The target is a quinol monooxygenase from Nannocystis. Its binding site combines nonpolar side chains from strands and helices with neighbouring loops and several arginines, and the binder is a helical miniprotein of 64 residues.

Target sequence: MAIRQVITFRVQRGAAQAFIDGFGPIIDKVRGEDGCEQYELFVGHSDPDLLVMLERWRDVAAMQGALAKHYKGPDDPSVAFFRLVEGPPTRERYEV

Starting binder: MTEYEEQDALNAEIAALARKLYEDDPKKANIVIEYVLFTVTDNKKLREIIAELKKRIAEKEAAQ

Predicted starting complex, target first:
């Protein structure tokens, strides 16, 4: 069962490029995983602090496996960019 | 559907627990909250994380 996931969120004012730079290496690695059809980050056209993460996966197992491989834990420096997120993100998941 | 509604509630609880555990370090709380939201998609694992956060809060309070 294919999965689409959309995460909409804001970052601290002026922090979008720092967030993108921090997240980019993980995005590049995850995009290369078997069963990952889309894993992309977008900046709002009219709002530079509004970001959207768009994901598409062959199935839940592929998603879980890819994320587990490339995310090293909340204490790892590679995810320090998450400190820049401001306010609660929304996450919606669809079966396609 | 119910699974997705439960997932939102579990993430909200994790956010509250992380902020309590790391009340002196709001940037750390934010990293934990967002890490889980972005990377954990299994409600069973979310419940395990909640149990672990509660355990750490109890340990911190006992050490005071």
């Amino acid at each position: 069962m294919a999965i689409r996931q959309v995460i909409t969120f804001r970052v601290q004012r002026g922090a979008a490029q720092a967030f993108i730079d921090g997240f980019g290496p993980i995005i590049d690695k995850v995009r290369g995983e078997d069963g990952c059809e889309q894993y992309e980050l977008f900046v709002g056209h009219s709002d530079p602090d509004l970001l959207v993460m768009l994901e598409r996966w062959r199935d839940v197992a592929a998603m879980q496996g890819a994320l587990a491989k490339h995310y090293k834990g909340p204490d790892d420096p590679s995810v320090a960019f998450f400190r820049l997120v401001e306010g609660p993100p929304t996450r919606e998941r669809y079966e396609v | 559907m119910t699974e997705y509604e439960e997932q939102d509630a579990l993430n909200a609880e994790i956010a509250a627990l992380a902020r309590k555990l790391y009340e002196d370090d709001p940037k750390k709380a934010n990293i934990v909250i967002e890490y889980v939201l972005f990377t954990v998609t299994d409600n069973k694992k979310l419940r395990e994380i909640i149990a672990e956060l509660k355990k750490r809060i109890a340990e911190k309070e006992a050490a005071q």

Every structure and binding effect here is computed rather than measured. Each mutant is made from, and compared with, the working design, meaning the best binder so far.

Is the binder worse after changing Ile31 to Thr, in its second helix?

Prediction: Yes, it binds worse. Ile31 rests against the target's Pro74 and Arg83, whereas threonine meets Phe82 instead. A smaller, more polar side chain may cover this patch less well in the starting design, which stays in place.

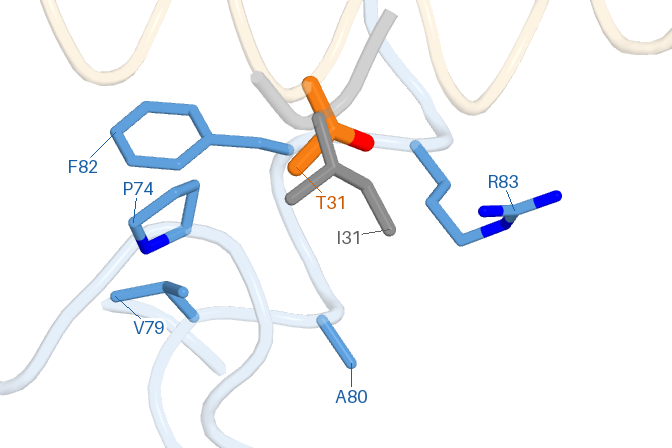
Ile31 to Thr, with the old side chain gray, the new one orange, and target residues including Pro74, Phe82 and Arg83 blue. Here and below, any dashes link polar atoms that lie close in one sampled model; only those that persist from model to model count as bonds in the text.

Does Lys28 to Asn, in the same helix, leave binding intact?

Prediction: No, it impairs binding. Lys28 forms a salt bridge with the target's Asp75, while the shorter, neutral asparagine finds no lasting partner. Losing the charge pair is the likely cost, and lysine stays.

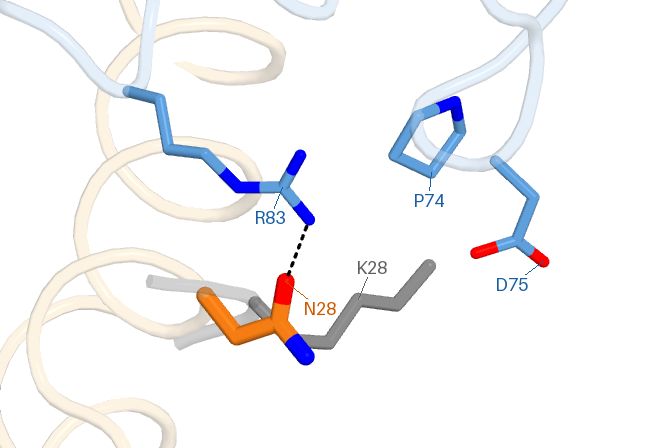
Lys28 to Asn, near target Pro74, Asp75 and Arg83.

Does Asn30 to Tyr, also in the second helix, hurt binding?

Prediction: Yes, it hurts a great deal. Asn30 hydrogen-bonds to the target backbone at Phe82, Arg83 and Val85. Tyrosine gives up those bonds and lies against the target's Gly87, perhaps because its ring cannot fit where the amide sits.

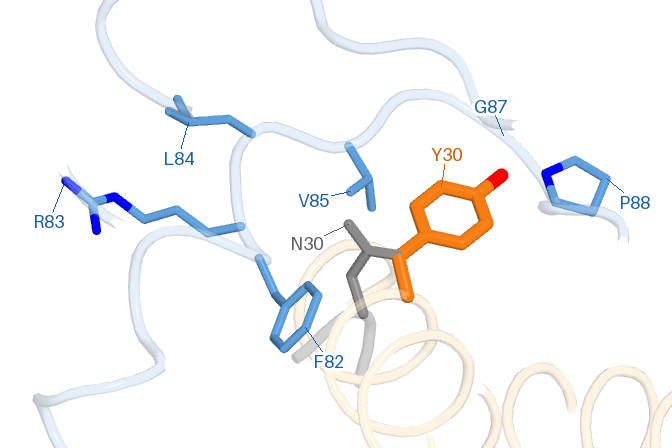
Asn30 to Tyr, with target Phe82, Arg83, Val85 and Gly87.

How would you describe the impact of Gln7 to Tyr, in the first helix?

Prediction: Negative, most likely. Both side chains touch and hydrogen-bond to the target's Arg91, so the local contacts do not explain it. The cost may lie elsewhere, as the binder's Tyr4, Ile31 and Leu37 lose contact with the target's Arg93, Pro74 and Ile7, respectively.

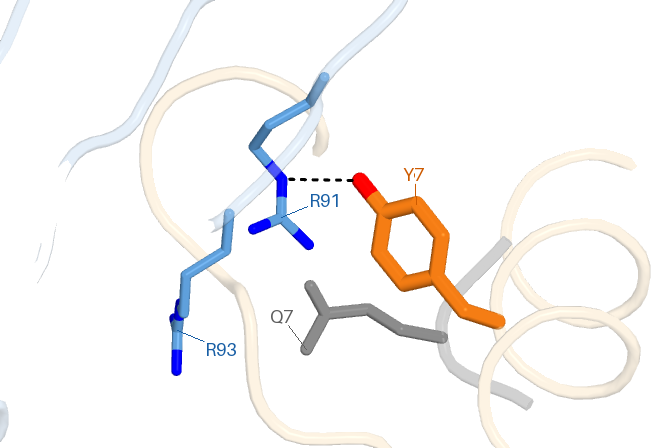
Gln7 to Tyr, beside target Arg91 and Arg93.

Would Leu37 to Phe, late in the second helix, hurt how the binder sticks?

Prediction: No, it should help, actually. Phenylalanine keeps leucine's contacts with the target's Ile7 and Pro89 and the backbone hydrogen bond to Arg91, and adds packing against Thr90 and Arg91. The broad ring plausibly covers more of this strand. Phe37 joins the working design.

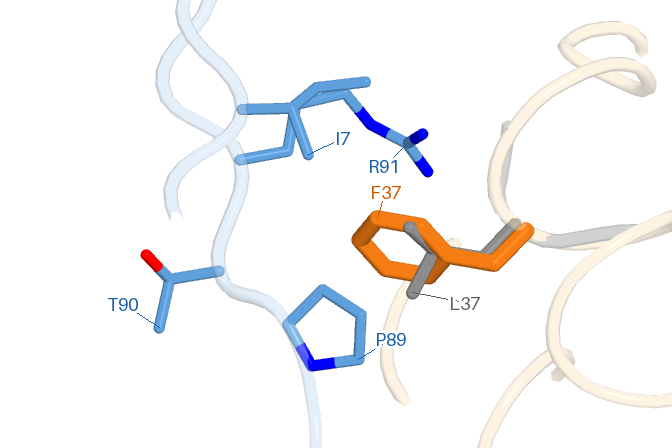
Leu37 to Phe, with target Ile7, Pro89, Thr90 and Arg91.

How does the Asn30 to Leu mutant stack up against the working design?

Prediction: Roughly level. Leucine cannot make asparagine's hydrogen bonds to the target backbone, and leans on Arg83 there instead. Those bonds seem replaceable by packing from a side chain of similar size. Asn30 is kept.

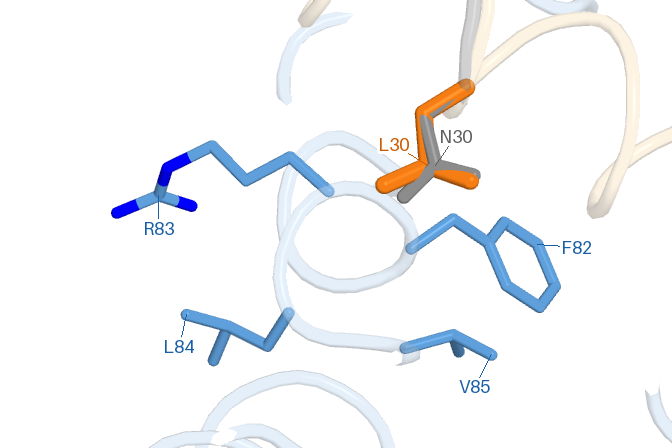
Asn30 to Leu, near target Phe82, Arg83 and Val85.

Is the binder worse after changing Asn30 to Trp?

Prediction: Yes, it binds far worse. Tryptophan touches the target's Arg83, Val85 and Gly87 and even retains the hydrogen bond to the Val85 backbone, but the binder's Ile31 loses target Pro74. Since leucine is tolerated, bulk is a likelier problem than missing hydrogen bonds.

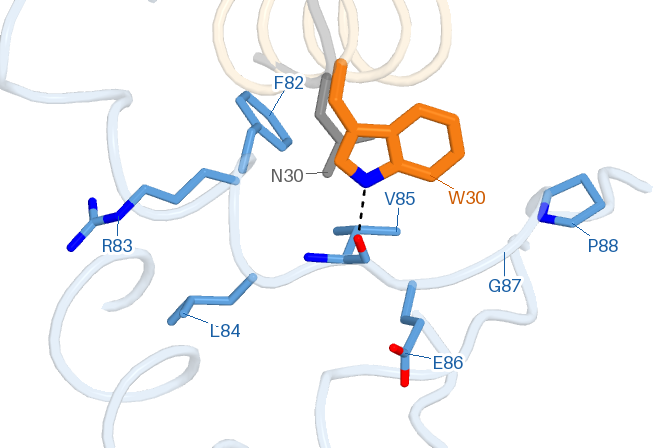
Asn30 to Trp, with target Arg83, Val85 and Gly87.

Does Phe38 to Val, near the end of the second helix, leave binding intact?

Prediction: No, it weakens binding. Phe38 sits among the target's Ile7, Phe9 and Phe82. Valine keeps the aromatic partners and picks up Tyr71, but no longer reaches Ile7. This nonpolar pocket appears to prefer a large ring, and Phe38 stays.

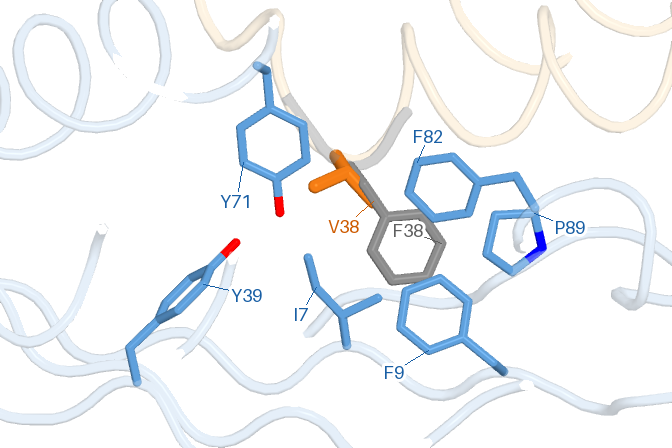
Phe38 to Val, among target Ile7, Phe9, Tyr71 and Phe82.

Does Asn30 to Tyr hurt binding now that the binder carries Phe37?

Prediction: Yes, it hurts severely. The hydrogen bonds to the target backbone disappear, and tyrosine settles on no target residue in exchange. This again suggests too little room for an aromatic ring.

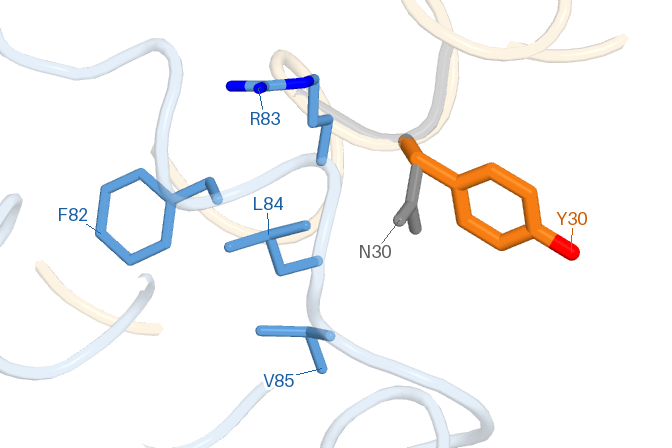
Asn30 to Tyr, beside target Phe82, Arg83 and Val85.

How would you describe the impact of Phe38 to Ile?

Prediction: Negative, most likely. Isoleucine keeps the target's Ile7, Phe9 and Phe82 as partners and adds Tyr71, yet touching the same residues need not mean fitting them equally well. As with valine, the binder's Asn30 also loses its bond to the target's Arg83 backbone. Both branched side chains may be poor substitutes for a flat ring.

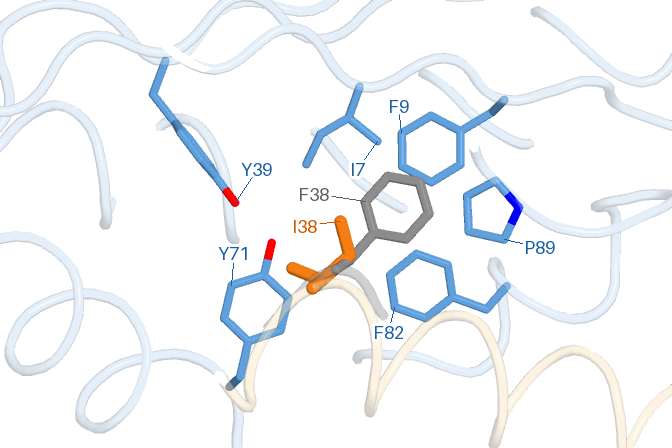
Phe38 to Ile, among target Ile7, Phe9, Tyr71 and Phe82.

Would Thr39 to Gly, at the end of the second helix, hurt how the binder sticks?

Prediction: No, it should help. Threonine rests on the target's Tyr71, while glycine only grazes Leu67, Ala68 and Tyr71. The binder's Phe38 now reaches target Phe23 and Tyr71, and its Asp8 forms a salt bridge with target Arg91, although its Tyr35 loses hydrogen bonds to the target backbone. Removing a side chain may let the neighbouring ring settle deeper. Gly39 is carried forward.

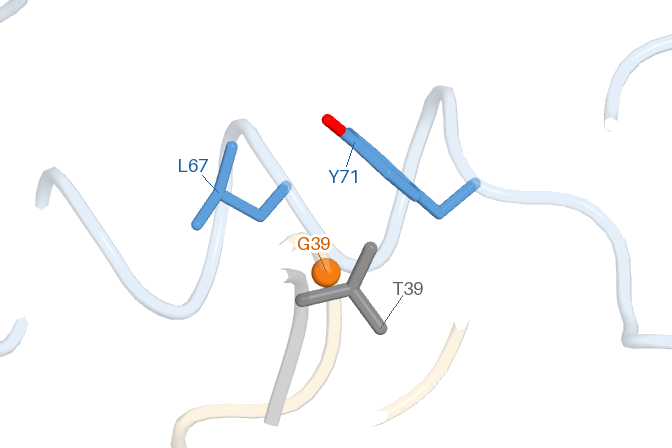
Thr39 to Gly, near target Leu67 and Tyr71.

How does Glu34 to Phe, midway along the second helix, stack up against the working design?

Prediction: Ahead of it. Glutamate lies against the target's Phe82, Val85 and Pro89, nonpolar company for a charged group. Phenylalanine keeps these contacts and extends to Phe9, probably filling the site better while avoiding the cost of burying a charge. The gain comes even though the binder's Asn30 loses its bonds to the target backbone at Phe82 and Arg83. Phe34 enters the working design.

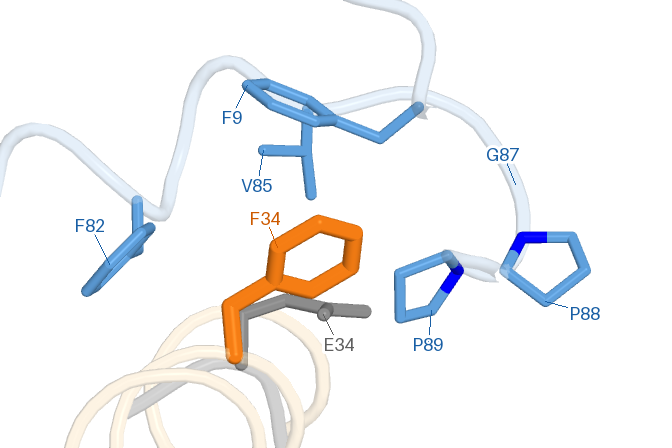
Glu34 to Phe, with target Phe9, Phe82, Val85 and Pro89.

Is the binder worse after changing Ile31 to Val?

Prediction: No, it binds about the same. Valine keeps isoleucine's current contacts with the target's Pro74, Phe82 and Arg83. It is close to threonine in size, so size alone may not explain that earlier result, though the surrounding binder has since changed. Ile31 stays.

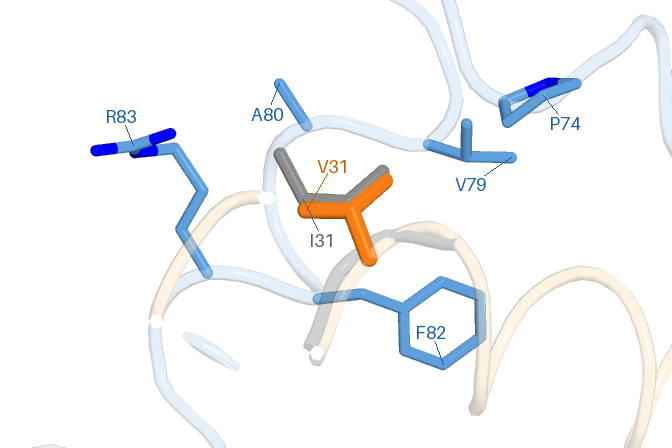
Ile31 to Val, beside target Pro74, Phe82 and Arg83.

Does Tyr35 to Ser, in the second helix, leave binding intact?

Prediction: Yes, essentially untouched. Tyrosine lies along the target loop at Tyr71, Gly73 and Pro74, whereas serine meets Val79 and Phe82. The binder's Ile31 also gains target Val79 and Ala80, so repacking may make up for the missing ring. Tyr35 is retained.

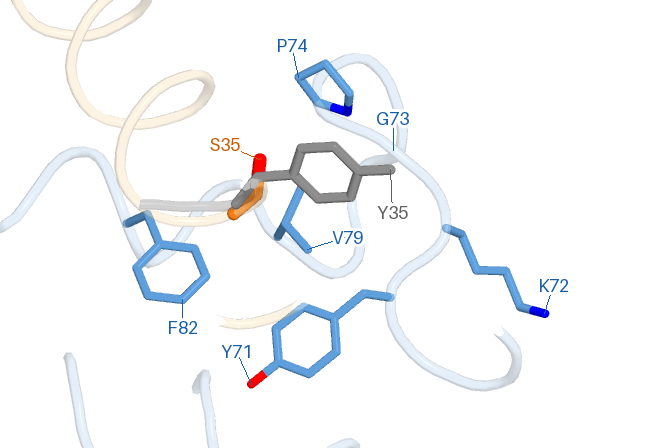
Tyr35 to Ser, with target Tyr71, Pro74, Val79 and Phe82.

Does Ile31 to Gln hurt binding?

Prediction: No, binding is essentially unchanged. Glutamine still touches the target's Phe82 and Arg83, adds Val79, and hydrogen-bonds to the Pro74 backbone. A polar group seems acceptable here when its side chain can both pack and reach a partner. The working design keeps isoleucine.

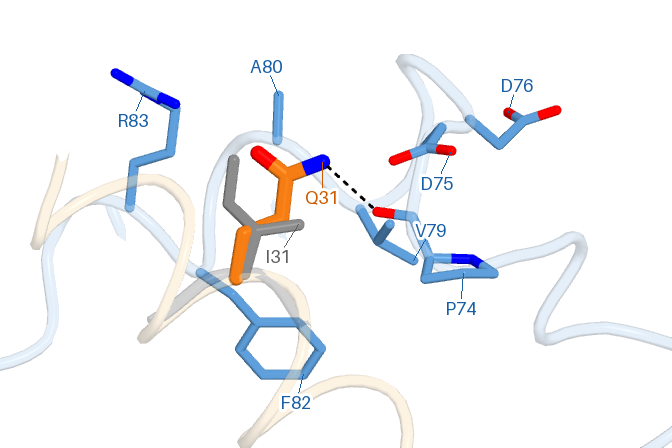
Ile31 to Gln, near target Pro74, Val79, Phe82 and Arg83.

How would you describe the impact of Phe37 to Ser?

Prediction: Negligible, most likely. Serine loses the ring's packing against the target's Ile7, Pro89, Thr90 and Arg91, keeping only the backbone hydrogen bond to Arg91. That is surprising after the earlier gain from phenylalanine. New contacts from the binder's Phe34 to target Pro88 and its Tyr4 to target Arg91 may compensate, but they do not fully explain the result. Phe37 remains.

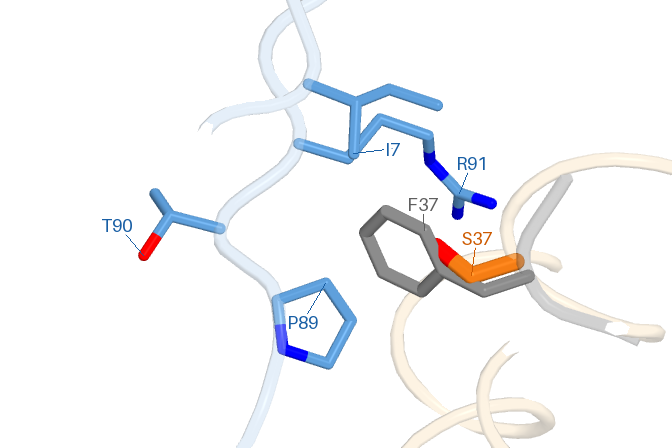
Phe37 to Ser, with target Ile7, Pro89, Thr90 and Arg91.

Would Gly39 to Leu hurt how the binder sticks?

Prediction: Yes, it is expected to hurt. Where glycine hardly meets the target, leucine reaches its Phe23, Ile26 and Phe82. Meanwhile, the binder's Phe34 loses target Phe9 and its Ile31 loses target Phe82. Both threonine and leucine fare worse than glycine, suggesting that a side chain here disturbs the packing of its neighbours. Gly39 stays.

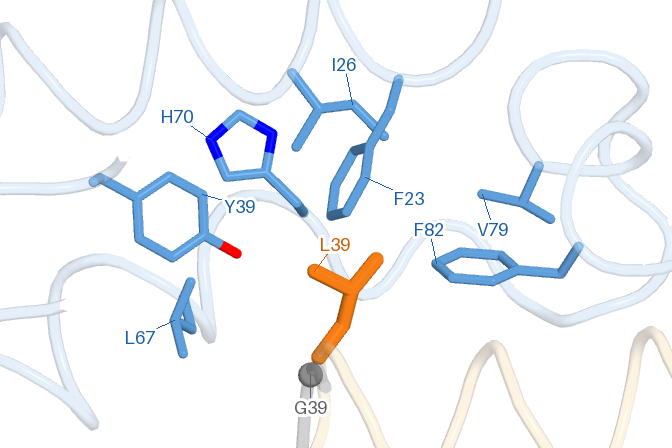
Gly39 to Leu, among target Phe23, Ile26, Leu67 and Phe82.

The best design overall carries three mutations: Leu37 to Phe, Thr39 to Gly and Glu34 to Phe. It is predicted to bind far better than the starting binder, and its interface is modelled with confidence.

Final binder: MTEYEEQDALNAEIAALARKLYEDDPKKANIVIFYVFFGVTDNKKLREIIAELKKRIAEKEAAQ

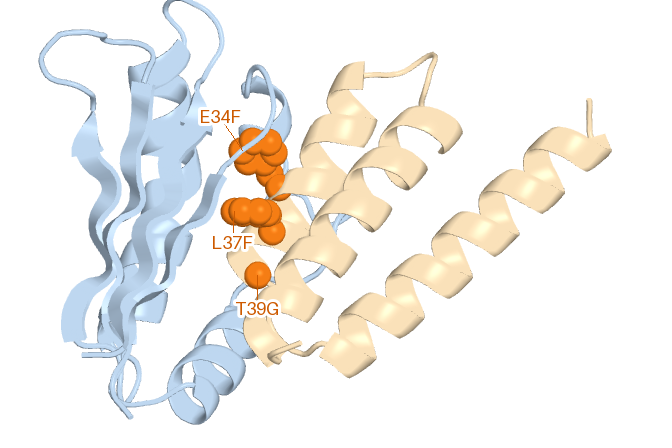
The final complex, with the target pale blue, the binder pale orange, and side chains that differ from the start as orange spheres.

What, then, does this target want from a binder? The predictions favor a helix that presents phenylalanines at positions 34 and 38 to the nonpolar pocket around the target's Phe9 and Phe82, with glycine at binder position 39 apparently leaving them room. At position 37, phenylalanine improves on leucine, although serine does about as well in the later design, and all three keep the backbone hydrogen bond to the target's Arg91.

Around that core, the predictions favor Lys28 opposite the target's Asp75, a modestly sized residue such as asparagine or leucine at binder position 30, and glutamine over tyrosine at position 7. Position 31 accepts isoleucine, valine or glutamine, and position 35 accepts tyrosine or serine. They argue most strongly against large aromatic rings at position 30, and also against asparagine at 28, threonine at 31, glutamate at 34, valine or isoleucine at 38, and threonine or leucine at 39.